The target is a glycosyltransferase 2-like domain-containing protein from Acidobacteriota.

Target sequence: MPKISAIVHTRNDAPRLGRLLETLRPCDQVLIIDDSTDDSVQKVAHEYGAALRKCISGVTPGAYAMDAIHEWILCVLPNESLSEGLEASLFSWKEGEPKREDLFAMTIREEKEGQWSELSSEVRLINRRCVNWTGMMPPNLEGAFVLPGHLLRFDHP

Starting minibinder sequence: DPPLEKFKELIKNFEGIDKEEFERLHEYLVENNPEDRFLFGKLRKAFKKGDEYYFNLFAEQIIAL

Folding the sequences together gives this model.
Amino acid sequence: MPKISAIVHTRNDAPRLGRLLETLRPCDQVLIIDDSTDDSVQKVAHEYGAALRKCISGVTPGAYAMDAIHEWILCVLPNESLSEGLEASLFSWKEGEPKREDLFAMTIREEKEGQWSELSSEVRLINRRCVNWTGMMPPNLEGAFVLPGHLLRFDHP
Amino acid sequence: DPPLEKFKELIKNFEGIDKEEFERLHEYLVENNPEDRFLFGKLRKAFKKGDEYYFNLFAEQIIAL
Repeated sequence: MPKISAIVHTRNDAPRLGRLLETLRPCDQVLIIDDSTDDSVQKVAHEYGAALRKCISGVTPGAYAMDAIHEWILCVLPNESLSEGLEASLFSWKEGEPKREDLFAMTIREEKEGQWSELSSEVRLINRRCVNWTGMMPPNLEGAFVLPGHLLRFDHP
Repeated sequence: DPPLEKFKELIKNFEGIDKEEFERLHEYLVENNPEDRFLFGKLRKAFKKGDEYYFNLFAEQIIAL
């Protein structure tokens, strides 16, 4: 059964993290890359059992994927959360047959002032042994297999 | 490892778990098992919420360690 490390780049986002972390039940590790000015993110990480790395000047954001325990990397933002449908899809994905793809996309739904809109899909689940990237997110790839369910993005905590 | 095996026995039945013993063993295991701390964290969150479905799901994973 494949295991997943979620990577979350954060800067002073402690009020947002709980909502995200509550929806990462399919994940086996959470690794928070912290560029905050205080220890508030560290306290949230401890509460949820997330691993934490301090952001180091000069290290490209994508390099932190090598600090994760597990081969499959889920890239998420502090203002996001997994819908129940996406959580179920990830549980099913872990139980399914060996993966032929090296990356998977997820459909984003954005909330603004109580209104939802569907955005295009984004690559968010990546086998770190097969794909390299330098930014906080892998490059967008047209035609990537899209997992069912939605990754929810919020304007505010 | 005796604390882990004791914890595995404790979490087999969601009902009747001694809260004080759970918190003590959980704290020890989180500090001494950094690679599994998120799993232990999810279990504790489910325990505090009274979410038996997710508690049992995560307990099964811990018992398999």

All structures and effects on binding described here are computed predictions, not laboratory measurements.

The first trial swaps Arg37 to Glu and Phe38 to Asn in the binder's third helix. In the prediction, the variant comes out far behind the template, meaning the best design so far, here the starting sequence. Arg37 originally rests against target Gly49. Phe38 nestles among target Leu24, Cys27, Asp28, Gln29, Val30 and Gly49, and its backbone hydrogen-bonds to that of Gly49. The variant cannot be placed reliably on the target. Losing so well surrounded a ring is a likely cause, although the charge reversal may contribute.

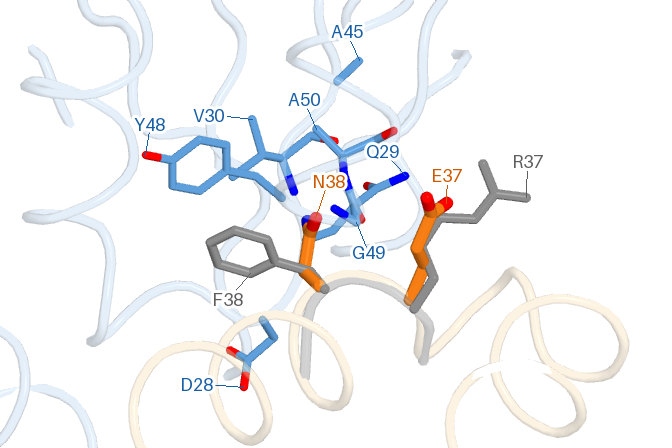
Phe38 to Asn and Arg37 to Glu are overlaid on the template's pose, with old side chains gray, new ones orange and target residues, including Asp28, Val30 and Gly49, blue. Each close-up shows one of several predicted models, with close polar atoms joined by dashes; the text counts only contacts that most of the models share.

The second trial pairs Glu35 to Ala, in the loop before the binder's third helix, with Gln61 to Leu in the fourth helix, and comes out far behind in the prediction. In the template, Glu35 leans on target Ile69 while Gln61 only grazes target Asp28. With both made nonpolar, no dependable binding mode emerges, a larger effect than these modest contacts explain.

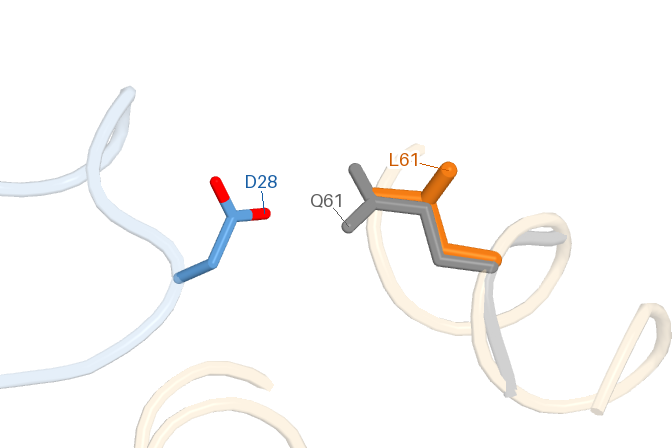
Gln61 to Leu is overlaid on the template's pose beside target Asp28.

Swapping Phe38 to Met and Lys49 to Ala puts the third trial far behind in the prediction. Methionine is hydrophobic but lacks the flat, rigid ring, and alanine cannot keep the salt bridge from binder Lys49 to target Glu22. Either loss could explain why the binder's position becomes uncertain.

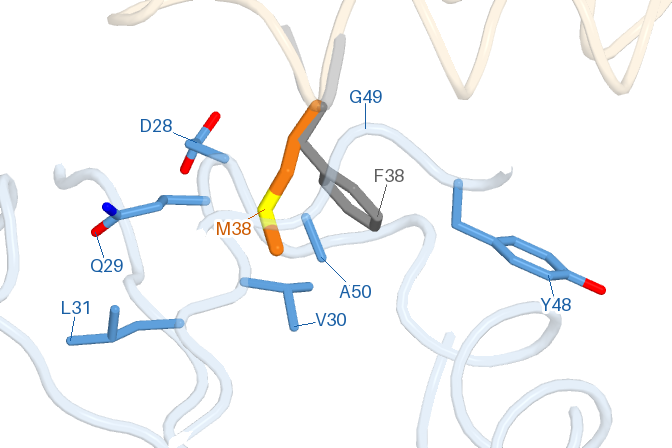
Phe38 to Met is superimposed on the template near target Gln29, Val30 and Gly49.

The fourth trial changes only Asp36 to Leu, in the binder's loop, and comes out behind in the prediction. Neither residue touches the target consistently, yet neighbouring Glu35 loses its contact with target Ile69. Aspartate often stabilizes the start of a helix, so it may serve here by holding the loop in shape.

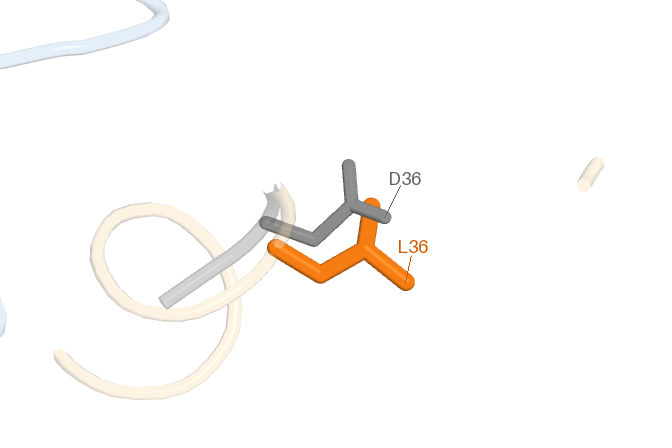
Asp36 to Leu is shown with no target residue near enough to draw.

In the fifth trial, Glu35 to Ala accompanies Phe58 to Tyr in the fourth helix. The prediction places this pair behind the template. Alanine hardly reaches target Ile69, and tyrosine only brushes target Arg25, against which phenylalanine sits closely. Both contacts loosen, so neither swap can take the blame alone.

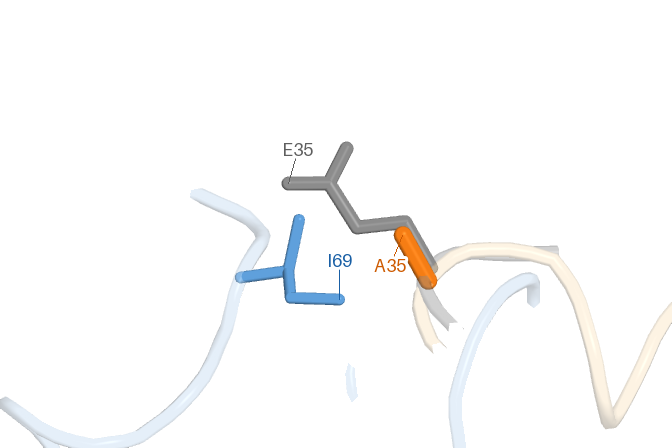
Glu35 to Ala is shown beside target Ile69.

The sixth trial combines Arg37 to Glu with Gly41 to Leu in the third helix and comes out far behind in the prediction. Arg37 lies against target Gly49 in the template, and Gly41 just skims target Tyr48. The variant has no convincing placement. Leucine may crowd a spot where the helix passes close to the target, and glutamate may be unwelcome on a surface already bearing acidic residues.

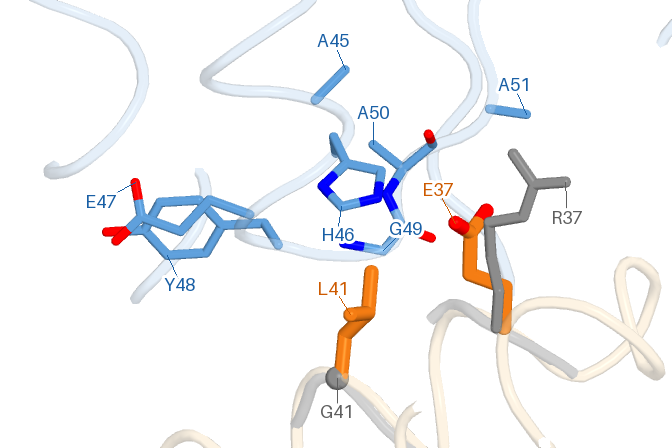
Arg37 to Glu and Gly41 to Leu are overlaid on the template's pose near target Glu47, Tyr48 and Gly49.

Phe38 to Gly is the sole swap of the seventh trial, which falls far behind in the prediction. The ring that fits between target Leu24, Gly49 and the stretch from Cys27 to Val30 is gone, and the complex is no longer well defined. Glycine could in principle still make the backbone hydrogen bond, which suggests that the side chain is the anchor, though glycine may also weaken the helix.

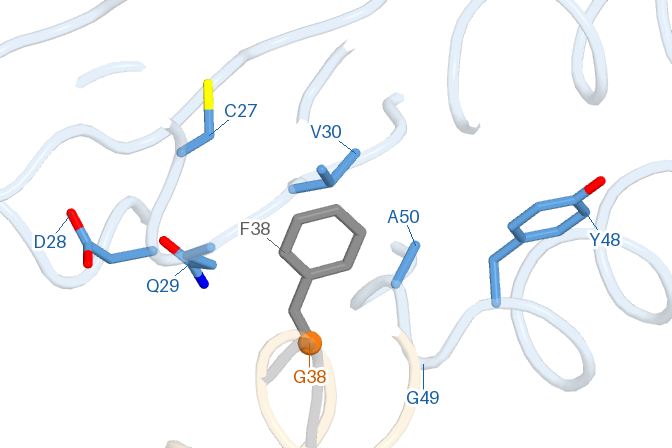
Phe38 to Gly is superimposed on the template beside target Cys27, Val30 and Gly49.

The eighth trial swaps Glu35 to Ile, and the prediction leaves it far behind. Although glutamate touches hydrophobic Ile69 of the target, offering that residue a hydrophobic partner yields no reliable pose. The binder's loop may need a polar or acidic group here, or may tolerate branching near its backbone poorly.

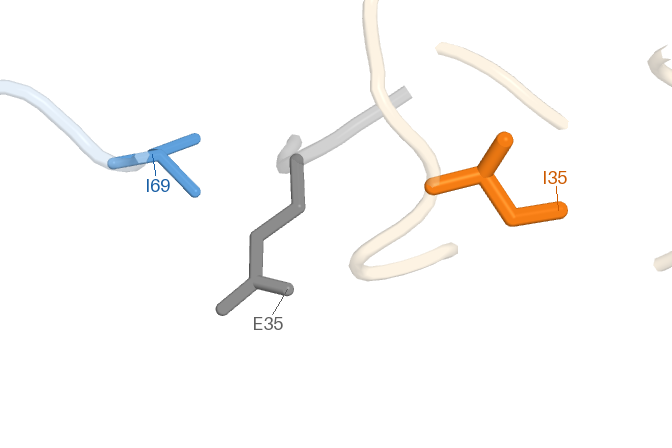
Glu35 to Ile is overlaid on the template's pose next to target Ile69.

The ninth trial joins Glu35 to Asp with Lys49 to Ile and comes out ahead in the prediction. Asp35 keeps both the negative charge and the contact with target Ile69. Ile49 gives up the salt bridge to target Glu22 and finds no lasting partner. Meanwhile, binder Lys45 loses its salt bridge with target Glu47 and its contact with target Tyr48, and settles against Glu22. This rearrangement may help, but the effects of the swaps cannot be separated. Both enter the template.

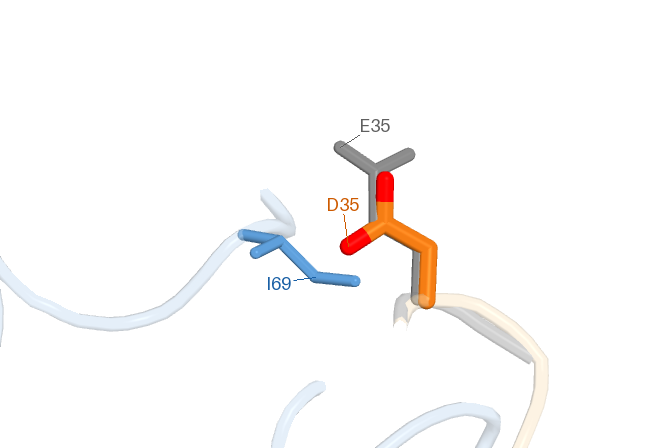
Glu35 to Asp is shown beside target Ile69.

With Lys45 to Arg, the tenth trial comes out far behind the new template in the prediction. Lysine lies along target Glu22 and forms a salt bridge with it, whereas the arginine variant cannot be positioned with confidence. Positive charge alone is evidently not enough, and the broad guanidinium group may fit poorly here.

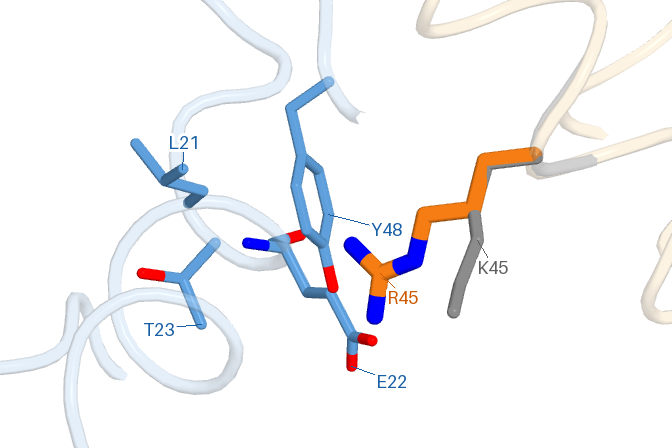
Lys45 to Arg is superimposed on the template near target Leu21, Glu22 and Tyr48.

The eleventh trial swaps Phe38 to Ile and Tyr54 to Asn, landing far behind in the prediction. From the fourth helix, Tyr54 normally contacts target Arg25 and Phe91, a span that small, polar asparagine is unlikely to cover. Branched isoleucine probably also fits the Phe38 site poorly. With both rings removed, no clear pose remains.

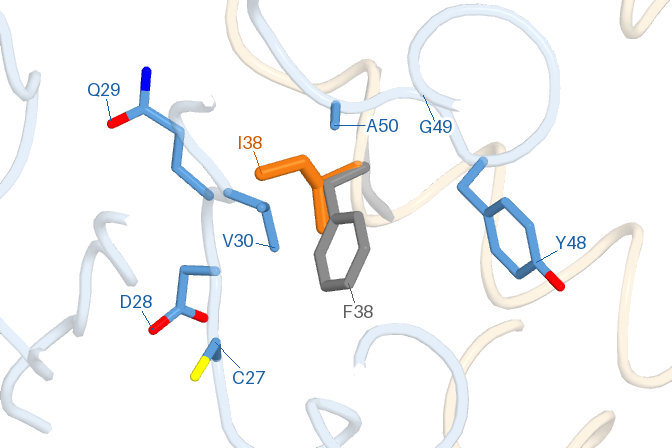
Phe38 to Ile is overlaid on the template's pose by target Asp28, Val30 and Gly49.

Phe38 to Gln and Phe58 to Tyr make up the twelfth trial, which the prediction also puts far behind. Glutamine brings a polar amide to the site between target Leu24 and Val30, and tyrosine adds a hydroxyl to the ring beside target Arg25. The binder's placement becomes unreliable, perhaps because burying polar groups without hydrogen-bond partners is costly.

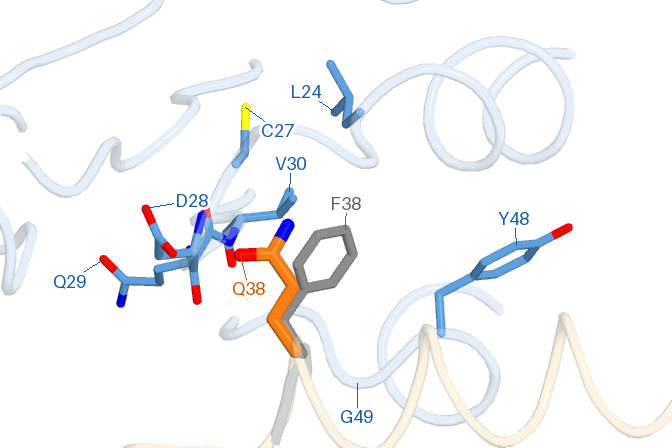
Phe38 to Gln is superimposed on the template among target Leu24, Cys27 and Val30.

The thirteenth trial couples Phe38 to Tyr with Tyr54 to Gln and comes out far behind in the prediction. Again there is no trustworthy pose. The site around target Leu24 and Cys27 may lack room for a hydroxyl, but losing the ring against target Arg25 and Phe91 could equally be responsible.

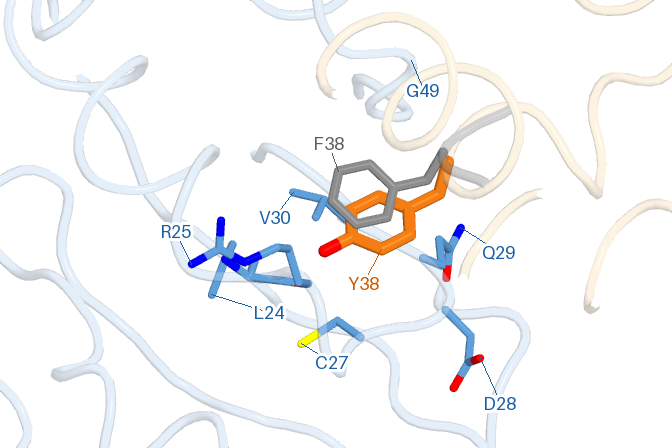
Phe38 to Tyr is overlaid on the template's pose among target Leu24, Arg25 and Cys27.

In the fourteenth trial, Lys45 to Ala and Leu57 to Lys leave the design far behind in the prediction. One swap cuts back the side chain that reaches target Glu22, and the other puts a charge where fourth-helix Leu57 meets target Phe91. Either could undermine the packing, and the resulting complex is too uncertain to tell which.

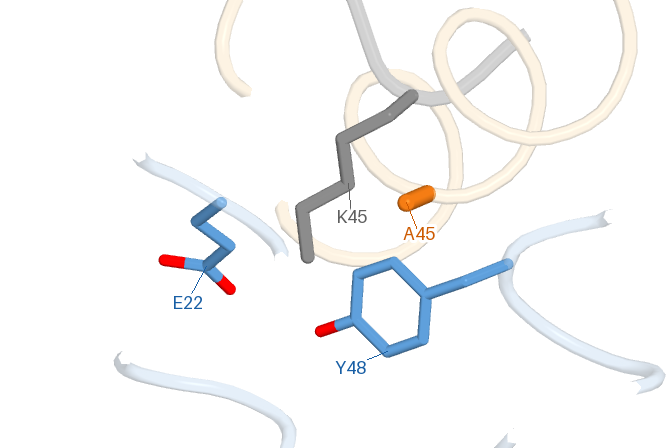
Lys45 to Ala is shown with target Glu22 and Tyr48.

The fifteenth trial swaps Arg37 to Gln and Glu60 to Lys. In the prediction it comes out ahead, and both swaps pass into the template. Glutamine rests on target Gly49 as arginine does, so that contact needs no positive charge. Position 60, in the fourth helix, has no persistent target contact before or after. The contacts therefore do not explain the gain or show which swap provides it.

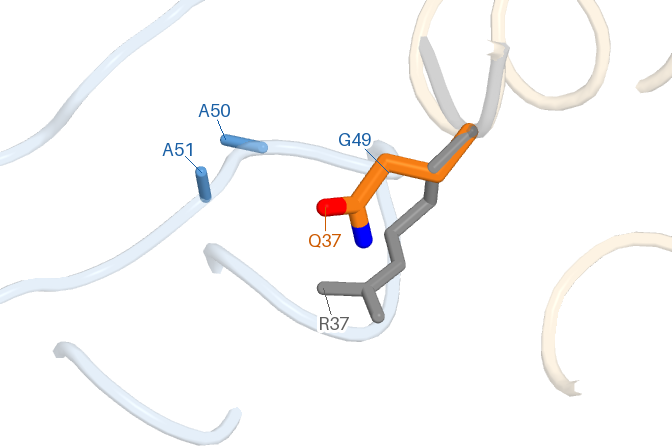
Arg37 to Gln is shown beside target Gly49, Ala50 and Ala51.

Phe38 to Leu with Lys42 to Gly, the sixteenth trial, comes out far behind in the prediction. In the template, Lys42 reaches from the third helix to lie against target Arg25 and hydrogen-bond to the backbone of target Arg25 and Cys27. Glycine has no side chain to do this, and leucine probably fills the Phe38 site less completely. Together they leave the binder without a well-supported position.

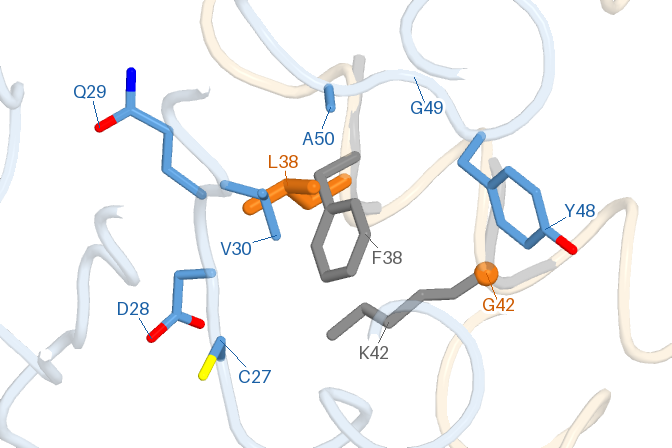
Phe38 to Leu and Lys42 to Gly are superimposed on the template near target Cys27, Asp28 and Gly49.

The seventeenth trial swaps Gln37 back to Arg and Tyr54 to Trp, and the prediction places it behind. Arginine still meets target Gly49, and tryptophan still meets target Arg25 and Phe91, but binder Leu57 loses its hold on Phe91. The larger ring may displace this neighbouring contact, although the restored arginine could share the cost.

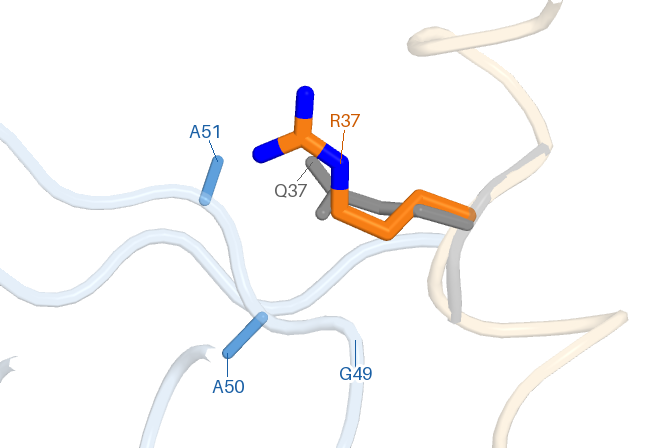
Gln37 to Arg is shown beside target Gly49, Ala50 and Ala51.

The eighteenth trial changes only Lys45 to Leu and comes out ahead in the prediction, so the swap is kept. Leucine stays against target Glu22 while giving up the salt bridge. Since arginine fares badly here, as does alanine in a paired swap, the fit of a medium-sized aliphatic chain seems to matter more than charge. Leucine's preference for helices may also help.

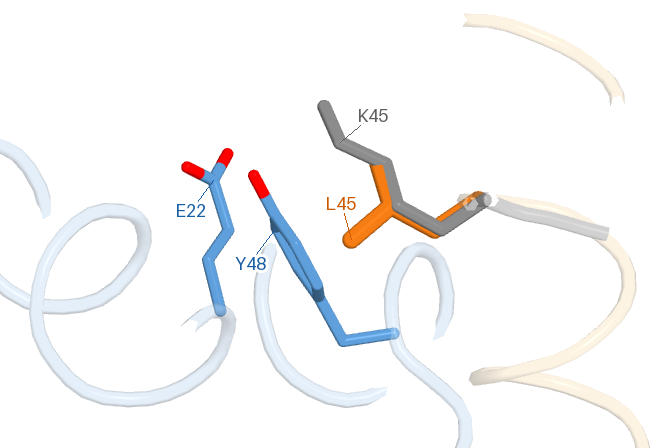
Lys45 to Leu is shown with target Glu22 and Tyr48.

This variant is the best overall and comes out far ahead of the starting design in the prediction, with a confidently modelled interface. It carries Glu35 to Asp, Arg37 to Gln, Lys45 to Leu, Lys49 to Ile and Glu60 to Lys.

Final sequence: DPPLEKFKELIKNFEGIDKEEFERLHEYLVENNPDDQFLFGKLRLAFKIGDEYYFNLFAKQIIAL

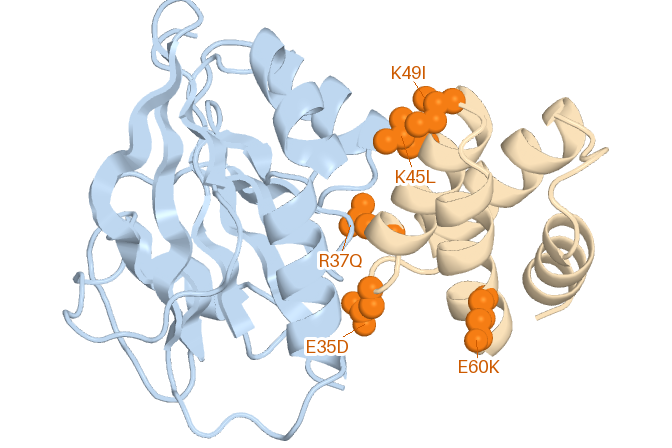
The whole final complex shows the target in pale blue and the binder in pale orange, with side chains that differ from the start as orange spheres.

The predictions favor a binder built around Phe38, with its ring among target Leu24, Cys27 to Val30 and Gly49, and its backbone hydrogen-bonded to Gly49. Every design that replaces it falls far behind, although only glycine is tested alone. Binder Lys42 supplies hydrogen bonds to the target backbone, while Tyr54, Leu57 and Phe58 cover target Arg25 and Phe91 with aromatic and aliphatic surface. These residues appear worth keeping, on the evidence of paired swaps.

Around this core, the predictions favor acidic residues at binder positions 35 and 36, and leucine at 45 against target Glu22. Neutral Gln37 suits target Gly49 and Ala51, and binder Arg44 and Lys48 form salt bridges with target Glu47 in the final model, whereas a salt bridge to Glu22 is dispensable. The clearest things to avoid are loss of the Phe38 ring, bulky hydrophobic residues at 35 or 36, and arginine at 45. Glutamate at 37, bulk at 41 and tryptophan at 54 also look unfavorable, though none is tested by itself.